Engineer: The target is a metallo-beta-lactamase domain-containing protein from Pseudomonadota. Target sequence: MPDCIRIGDIDVRVVDQPHGNITSAGLRFDSNDKSIGYATDFHEMTSDMRALYTGLDLWVVDALRRAPHPTHPNLDAVLEWAGELAPRHTVLVHMDQSMDYAALSAALPKSIEPGYDGMEVL
Starting binder, 64 residues: RITFTYELTPLADNKVRLTPTRREEEDGRVEIEIDILIIEFVGSSAIVGIWDKNAGRFRIIIVN

A model of the two together, with the target as the first chain:
């Protein structure tokens, strides 16, 4: 069950995320019919997280590398979750040096791309 | 022992900063790791600024 916080005109919802032997915070921000999700530092997608991140305009999500990692998601996991959650656009963050922008952009669906400075989501 | 905390700082009625903090308190050592997310909702758009400590850079995303 998410914690709900109002900050000015912004609604914030927060859930716990599994991160190895601890928990991290997953967040959703809503205002003016725009919704932004922020998911980093986690290794598993729970039902509470799925409820939080559904129907987003932008999902900012941890995708550390292609190879599996014990406490962070890999690219294939993020691609599966993005397909399920169907955010309008997904931006990958928290990437290691193996995650080359040009190679990823060529291989990824148009709705999923590595973050870069000044990018626009229409 | 590792703990995860976060802070939401109102910057304006339409703008908020998220500061997630990860601390390690093992062997008497304290380590603080900070990511920063700033979101501003302007009209029908949102501006999202992200400090990504893993990439060592700040990114700006405009959601129209």
């Amino acid at each position: 069950m998410p914690d709900c916080i109002r900050i000015g005109d912004i609604d914030v919802r927060v859930v716990d995320q599994p991160h190895g032997n601890i928990t991290s915070a997953g967040l959703r921000f809503d205002s003016n019919d725009k919704s932004i999700g922020y998911a980093t530092d986690f290794h598993e997608m729970t039902s509470d997280m799925r409820a939080l991140y559904t129907g987003l305009d932008l999902w900012v999500v941890d995708a550390l590398r292609r190879a599996p990692h014990p406490t962070h998601p890999n690219l294939d996991a993020v691609l599966e979750w993005a397909g399920e959650l169907a955010p309008r656009h997904t931006v990958l963050v928290h990437m290691d040096q193996s995650m080359d922008y040009a190679a990823l952009s060529a291989a990824l669906p148009k709705s999923i791309e590595p973050g870069y400075d000044g990018m626009e989501v229409l | 022992r590792i703990t995860f905390t976060y802070e939401l700082t109102p910057l304006a009625d339409n703008k908020v900063r998220l500061t997630p903090t990860r601390r390690e308190e093992e062997d008497g050592r304290v380590e603080i790791e900070i990511d920063i997310l700033i979101i501003e909702f302007v009209g029908s758009s949102a501006i999202v600024g992200i400090w990504d400590k893993n990439a060592g850079r700040f990114r700006i995303i405009i959601v129209n």
The structures and the binding outcomes discussed here all come from a structure model's predictions; nothing was measured in the lab.

Engineer: The starting binder is the first reference. Round 1 is L18D, on the binder's second strand. How does it rate for affinity?

Analyst: Negative, most likely, and by a large margin. In the reference, the binder's Leu18 sits against the target's Leu27, Phe29 and Tyr38. With Asp18, the model no longer places the binder with confidence, so no new contacts can be read. The likely reason is that a charged side chain is a poor match for this mostly greasy patch. The reference keeps Leu18.

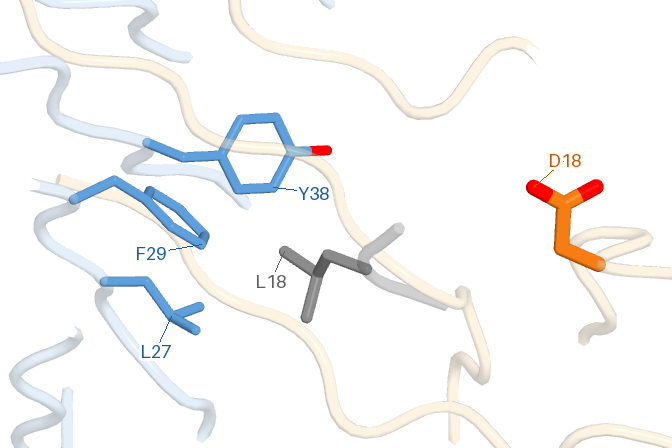
L18D laid onto the earlier design's pose, with the old side chain in gray, the new one in orange and target residues Leu27, Phe29 and Tyr38 in blue. Dashes in these pictures mark polar contacts in a single prediction; some don't hold up in repeat predictions, and the text doesn't count them.

Engineer: Round 2 is N14F, in the loop between the binder's first two strands. Does it gain or lose affinity against the reference?

Analyst: It is predicted to lose affinity, heavily. Asn14 does little in the reference beyond grazing the target's Ile10. Phe14 has no reliable placement, so the contacts cannot show what goes wrong. One possibility is that the loop has no room for a side chain this large. Asn14 stays.

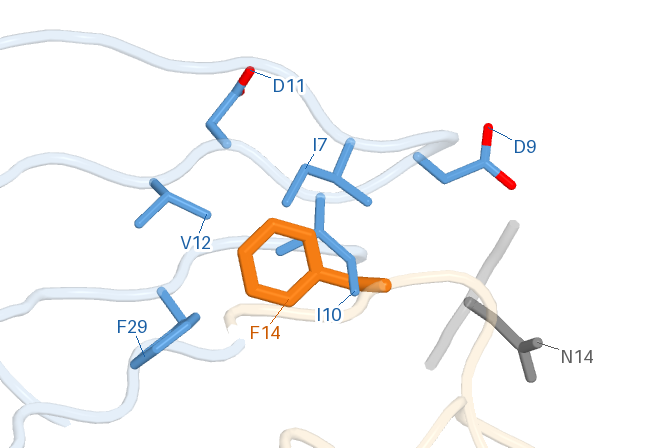
N14F laid onto the earlier design's pose, near target residues Ile7, Asp9, Ile10, Asp11, Val12 and Phe29.

Engineer: Round 3 joins two substitutions, F41W + D52E. Position 41 is on the third strand and 52 on the fourth. Is the pair a poorer binder than the reference?

Analyst: Yes, a poorer binder by prediction, and plainly so. Phe41 packs against the target's Ile10, Phe29, Ser31, Lys34 and Ile36. Trp41 keeps all of those except Lys34, and its side chain hydrogen-bonds to the backbone of Ser31 and Lys34. Glu52 also gains, packing on Val93 and bonding to the backbone of His94, where Asp52 made only slight contact. Elsewhere, Tyr6 loses Val14, and the backbone hydrogen bonds from Gly43 to Asn32 and between Ile60 and Gly118 disappear. Perhaps the bulkier Trp41 disturbs its surroundings, but the two changes can't be separated. Neither is carried forward.

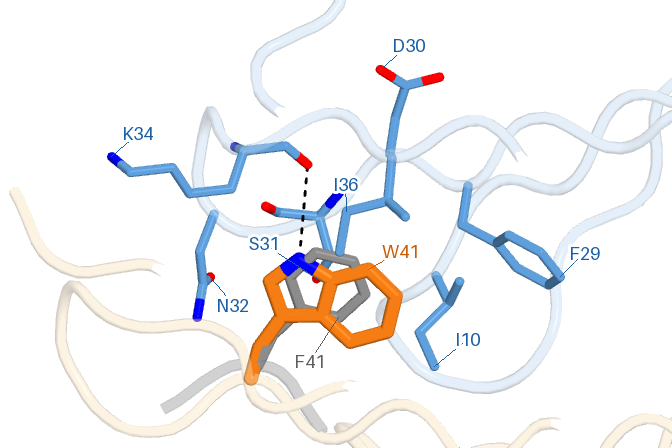
F41W with target residues Ile10, Phe29, Asp30, Ser31, Asn32, Lys34 and Ile36.

Engineer: Round 4 is S44D + I50E, the first in a loop and the second on the fourth strand. What does the pair do to binding?

Analyst: It erodes binding severely, according to the model. Ser44 uses its backbone to hydrogen-bond to the target's Lys34, while Ile50 packs on Val60. Neither replacement has a trustworthy position. Glu50 puts a charge where an oily side chain met an oily partner, which is a plausible cause, though Asp44 may share the blame. The reference stands.

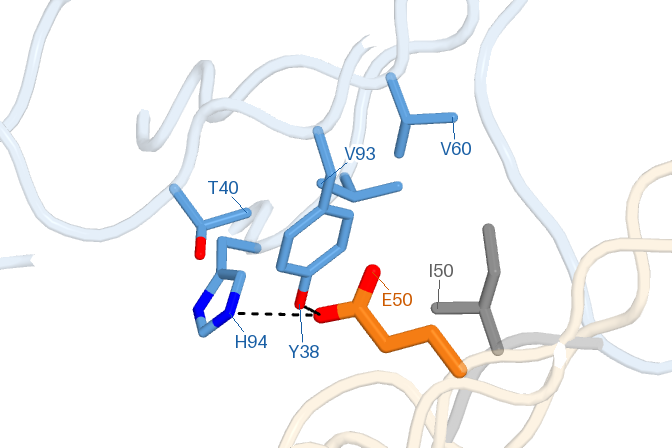
I50E with target residues Tyr38, Thr40, Val60, Val93 and His94.

Engineer: Round 5 is F41Y + G43Y, at the end of the third strand and in the loop just after it. Would the pair be worth keeping?

Analyst: No, binding is expected to decline sharply with it. Phe41 has its broad hydrophobic contact, and Gly43 offers a backbone hydrogen bond to the target's Asn32. Once both are tyrosine, the model can't settle on a pose. A large side chain in place of glycine may crowd the loop, but this pair alone can't divide the loss between the positions. Phe41 and Gly43 remain.

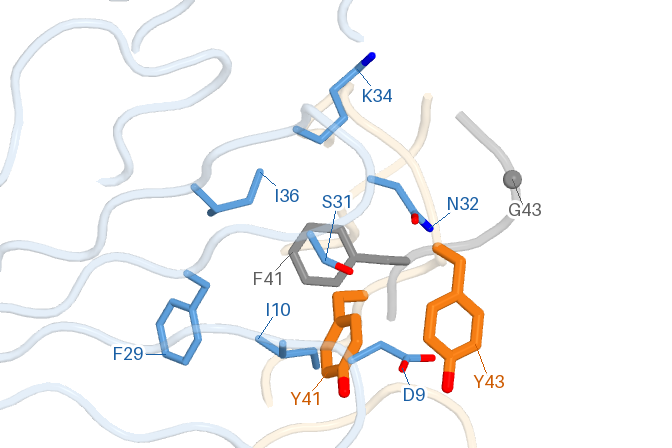
F41Y and G43Y laid onto the earlier design's pose, near target residues Asp9, Ile10, Phe29, Ser31, Asn32, Lys34 and Ile36.

Engineer: Round 6 is L8N, on the binder's first strand. Positive, negative or null?

Analyst: Negative, most likely, and strongly so. Leu8 nestles among the target's Ile7, Val12 and Phe29, all hydrophobic. Asn8 leaves the model without a dependable pose. The probable explanation is polarity: the amide gives up greasy contact in a pocket of greasy neighbors. Leu8 stays in the reference.

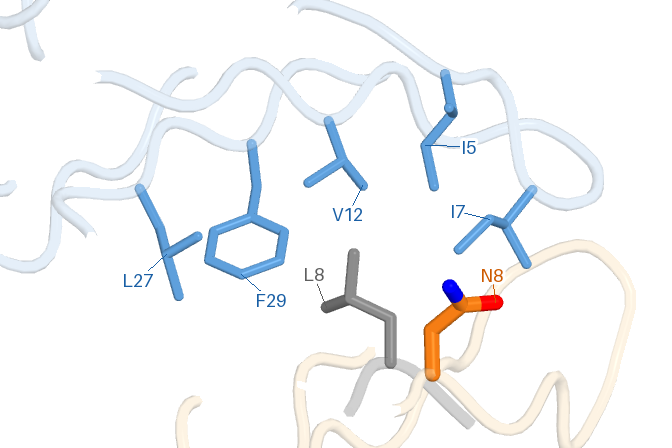
L8N with target residues Ile5, Ile7, Val12, Leu27 and Phe29.

Engineer: Round 7 is L37Q + N54D, on the third strand and in the loop after the fourth. Does the pair gain or lose affinity?

Analyst: It loses affinity in the prediction, by a clear but not extreme amount. Leu37 packs on the target's Phe29 and Tyr38. Asn54 rests on His94, and its side chain hydrogen-bonds to the backbone of Met95. Gln37 and Asp54 both lack any lasting contact, and two neighboring contacts also go, Tyr6 with Val14 and Ile39 with Ile36. Losing the contacts at both positions probably accounts for the decline, in shares that remain unknown. Neither substitution is kept.

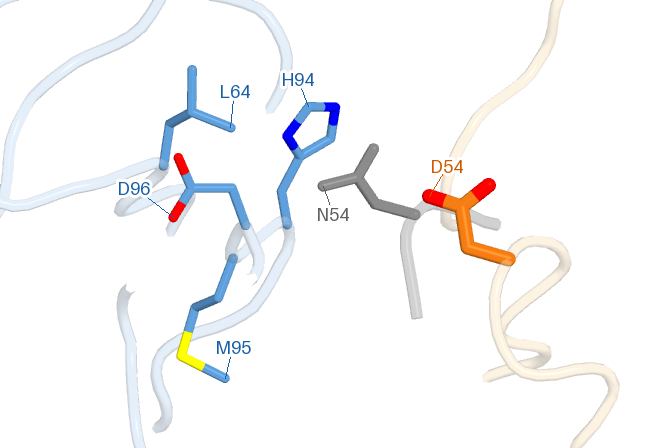
N54D with target residues Leu64, His94, Met95 and Asp96.

Engineer: Round 8 returns to the first strand with L8Q. Is it a poorer binder than the reference?

Analyst: Yes, a far poorer binder by prediction. Leu8's contacts with Ile7, Val12 and Phe29 are again at stake, and Gln8 has no confident placement either. Glutamine is longer than asparagine, yet the result is just as severe, so polarity seems a likelier culprit than length. Leu8 is retained.

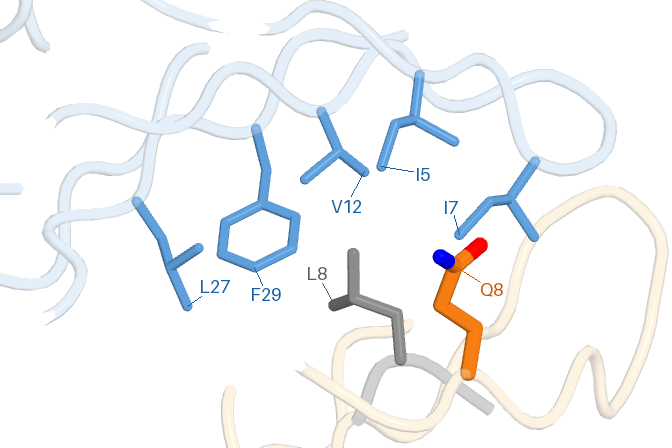
L8Q with target residues Ile5, Ile7, Val12, Leu27 and Phe29.

Engineer: Round 9 is P10K, near the end of the first strand. How does it change binding?

Analyst: It leaves predicted binding about as it is. Pro10 packs on the target's Ile7, and so does Lys10, perhaps through the carbon-rich part of its side chain. Farther off, Ile50 picks up Tyr38, while Tyr6 loses Val14, Leu18 loses Tyr38 and Asn64 loses its backbone bond to Arg88. With no clear gain, the reference keeps Pro10.

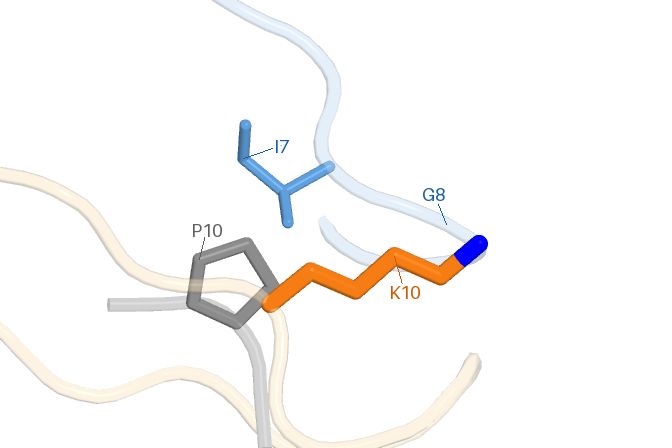
P10K with target residues Ile7 and Gly8.

Engineer: Round 10 is D13T + N64Y, one in the loop after the first strand, the other at the binder's last residue. Would adopting them help?

Analyst: No, binding is predicted to decline badly. Asp13 shares a backbone-to-backbone hydrogen bond with the target's Asp9, although their like charges sit close together. Asn64 bonds through its backbone to Arg88 and Val121 and packs on Leu122. D13T removes the like-charge clash, but any relief does not rescue the pair, and neither new residue is placed reliably. The contacts don't show which substitution does the damage. Both original residues stay.

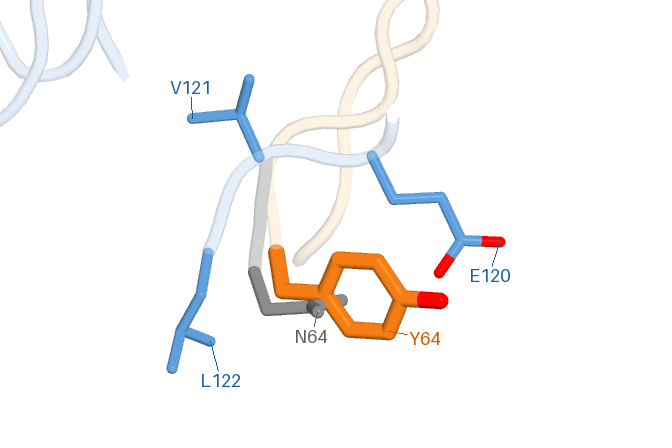
N64Y with target residues Glu120, Val121 and Leu122.

Engineer: Round 11 is Y6F + F41S, on the first and third strands. How does the pair rate?

Analyst: Negative, most likely, with a large drop. Tyr6 packs on the target's Val14 and Ala25, and Phe41 on its wide patch around Phe29. No confident pose survives the double change. Ser41 is small and polar, so it probably can't fill the space Phe41 occupies, but Y6F is untested alone and may contribute. The reference is unchanged.

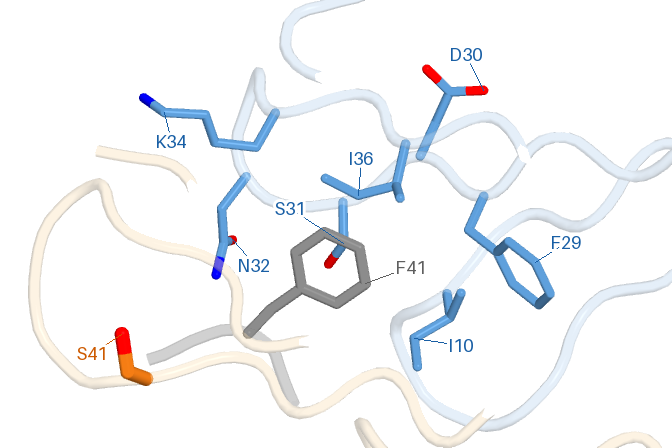
F41S laid onto the earlier design's pose, near target residues Ile10, Phe29, Asp30, Ser31, Asn32, Lys34 and Ile36.

Engineer: Round 12 is F41Y without any partner. Does it gain or lose affinity?

Analyst: It loses affinity by prediction, plainly though less drastically than when joined to G43Y. Tyr41 still packs on Ile10, Ser31 and Lys34, and its side chain hydrogen-bonds to the backbone of Phe29 and Lys34. It no longer packs on Phe29 or Ile36. The added polar bonds apparently don't repay that lost hydrophobic contact. Phe41 stays.

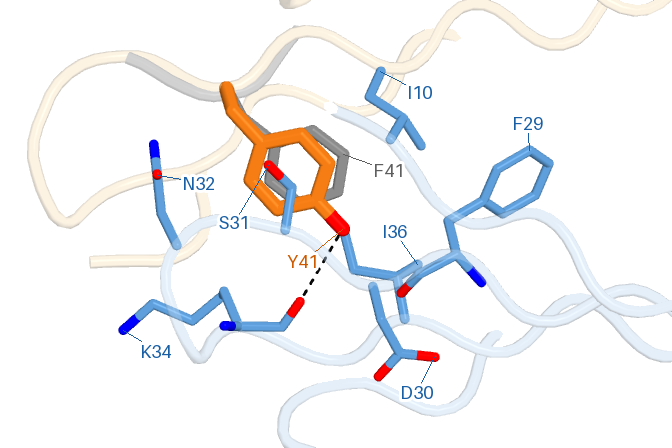
F41Y with target residues Ile10, Phe29, Asp30, Ser31, Asn32, Lys34 and Ile36.

Engineer: Round 13 is F4T, on the first strand. Is it a poorer binder than the reference?

Analyst: No, it is a much better binder in the prediction. Phe4 packs on the target's Ser24 and Ala25, whereas Thr4 has no steady contact at all. The gains lie nearby: Tyr6 now packs on Ser24 and its side chain hydrogen-bonds to the backbone of Ala25, while Arg22 reaches Asp41. Tyr6 gives up Val14 and Leu8 gives up Val12. A smaller residue at 4 may let Tyr6 settle better. Thr4 enters the reference.

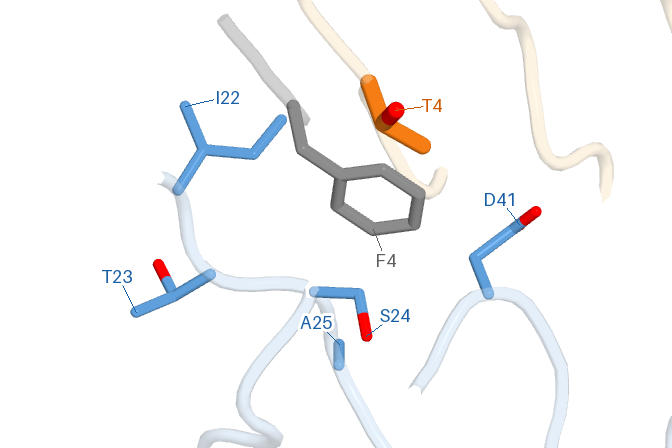
F4T with target residues Ile22, Thr23, Ser24, Ala25 and Asp41.

Engineer: Round 14 starts from that new reference with T4F + K53P. The first restores phenylalanine at 4, and the second falls in the loop after the fourth strand. What happens to binding?

Analyst: It boosts predicted binding further, by a plain margin. Phe4 now packs on the target's His19, Ile22, Ser24 and Asp41, more than it touched originally. Lys53 had no steady contact, but Pro53 packs on Tyr116. Tyr6 adds Leu27, Asp35 hydrogen-bonds to Tyr38, and Leu37 adds Val60. The costs are Leu18's contact with Leu27 and Arg22's packing and salt bridge with Asp41.

This round can't split the credit. However, the result differs from the starting binder only by K53P, so comparing those two isolates proline's effect alongside Phe4. Pro53's contact with Tyr116 may be part of it. Phe4 and Pro53 are both in the reference now.

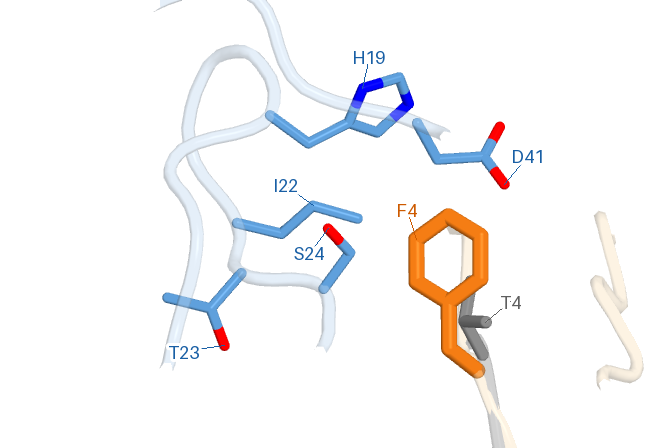
T4F with target residues His19, Ile22, Thr23, Ser24 and Asp41.

Engineer: Round 15 tries P10K again, now in the Pro53 reference. Would it be worth keeping?

Analyst: No, binding is expected to decline steeply with it. Lys10 still packs on the target's Ile7, just as Pro10 does. Leu18 regains Leu27 and Ile62 gains a backbone bond with Val121, but Phe4 loses Ser24, Leu37 loses Val60 and Asp52 loses Tyr116. Those losses are modest, and they don't fully explain so large a drop, or why the same substitution was neutral before. Pro10 remains.

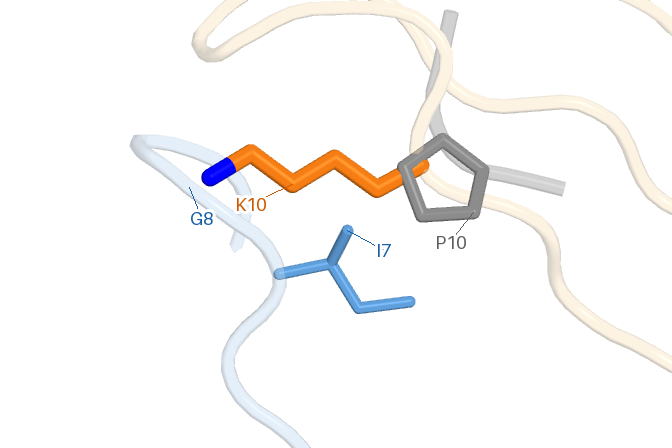
P10K in the later reference, with target residues Ile7 and Gly8.

Engineer: Round 16 is F41V + R59Q, on the third and fifth strands. Positive, negative or null?

Analyst: Negative, most likely, and by a wide margin. Phe41 covers Ile10, Phe29, Ser31, Lys34 and Ile36 on the target. Arg59's side chain hydrogen-bonds to the backbone of Gly115 and packs on Tyr116. Neither Val41 nor Gln59 has a confident pose. Valine is hydrophobic but smaller than phenylalanine, so it may leave part of the patch uncovered; the share due to R59Q is unknown. Neither is adopted.

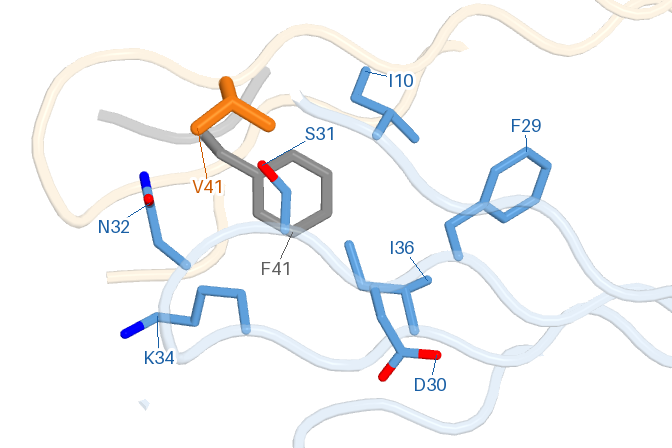
F41V with target residues Ile10, Phe29, Asp30, Ser31, Asn32, Lys34 and Ile36.

Engineer: Round 17 is P20N, toward the end of the second strand. Does it gain or lose affinity?

Analyst: Neither; affinity is predicted to be roughly conserved. Pro20 packs on the target's Tyr38. Asn20 keeps that contact and adds hydrogen bonds to Tyr38, Thr40 and Asp41. Meanwhile, Tyr6 loses Ser24 and its bond to the backbone of Ala25, though it regains Val14, and Leu8 and Leu18 regain Val12 and Leu27. The new polar bonds are probably offset by Tyr6's losses. Pro20 stays in the reference.

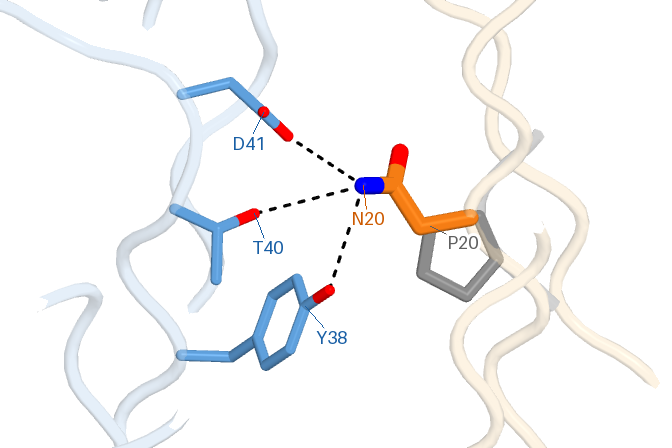
P20N with target residues Tyr38, Thr40 and Asp41.

Engineer: Which design ends up best, and how does it compare with the start?

Analyst: The round 14 design, predicted to bind far better than the starting binder. With Phe4 restored, K53P is its only net change. Best design: RITFTYELTPLADNKVRLTPTRREEEDGRVEIEIDILIIEFVGSSAIVGIWDPNAGRFRIIIVN

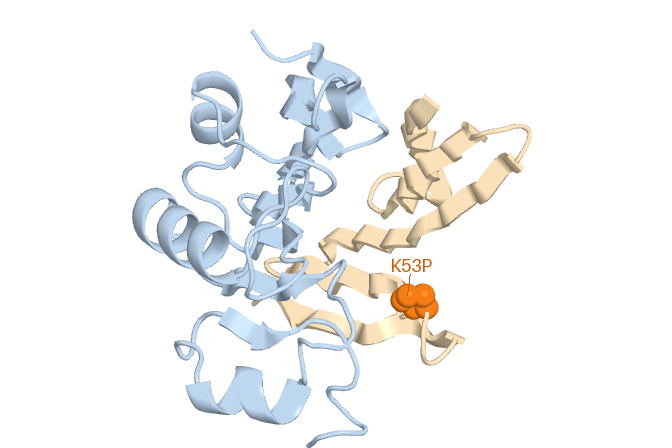
The whole final complex, with the target in pale blue, the binder in pale orange and the side chain that differs from the start as orange spheres.

Engineer: So what does this target want from a binder?

Analyst: The predictions favor a greasy face laid over the target's strands around Ile7, Ile10, Leu27, Phe29, Ile36 and Tyr38. Binder positions 8 and 18 call for hydrophobic side chains: leucine holds both, and Asn8, Gln8 and Asp18 each fail badly alone. Position 41 favors phenylalanine. Tyrosine alone is worse, while tryptophan, serine and valine also lose, though always with a partner substitution. Leu37 and Ile50 look like similar hydrophobic anchors, with the same caveat.

At the edge near Tyr116, proline at 53 is the clearest gain. Position 4 depends on context: threonine beats phenylalanine beside Lys53, but threonine was never tried beside Pro53. Position 10 is also context-dependent, with lysine neutral at first and harmful later. Position 20 tolerates proline or asparagine.

What to avoid, as far as the predictions go, is charge or polarity within the greasy face, and a bulky aromatic at loop position 14. Gly43, Ser44, Asp13 and Asn64 make backbone hydrogen bonds and are safest left alone, although their substitutions were only tested in pairs. Extra hydrogen bonds are no guarantee either: Tyr41 and Asn20 both gain them without improving predicted binding.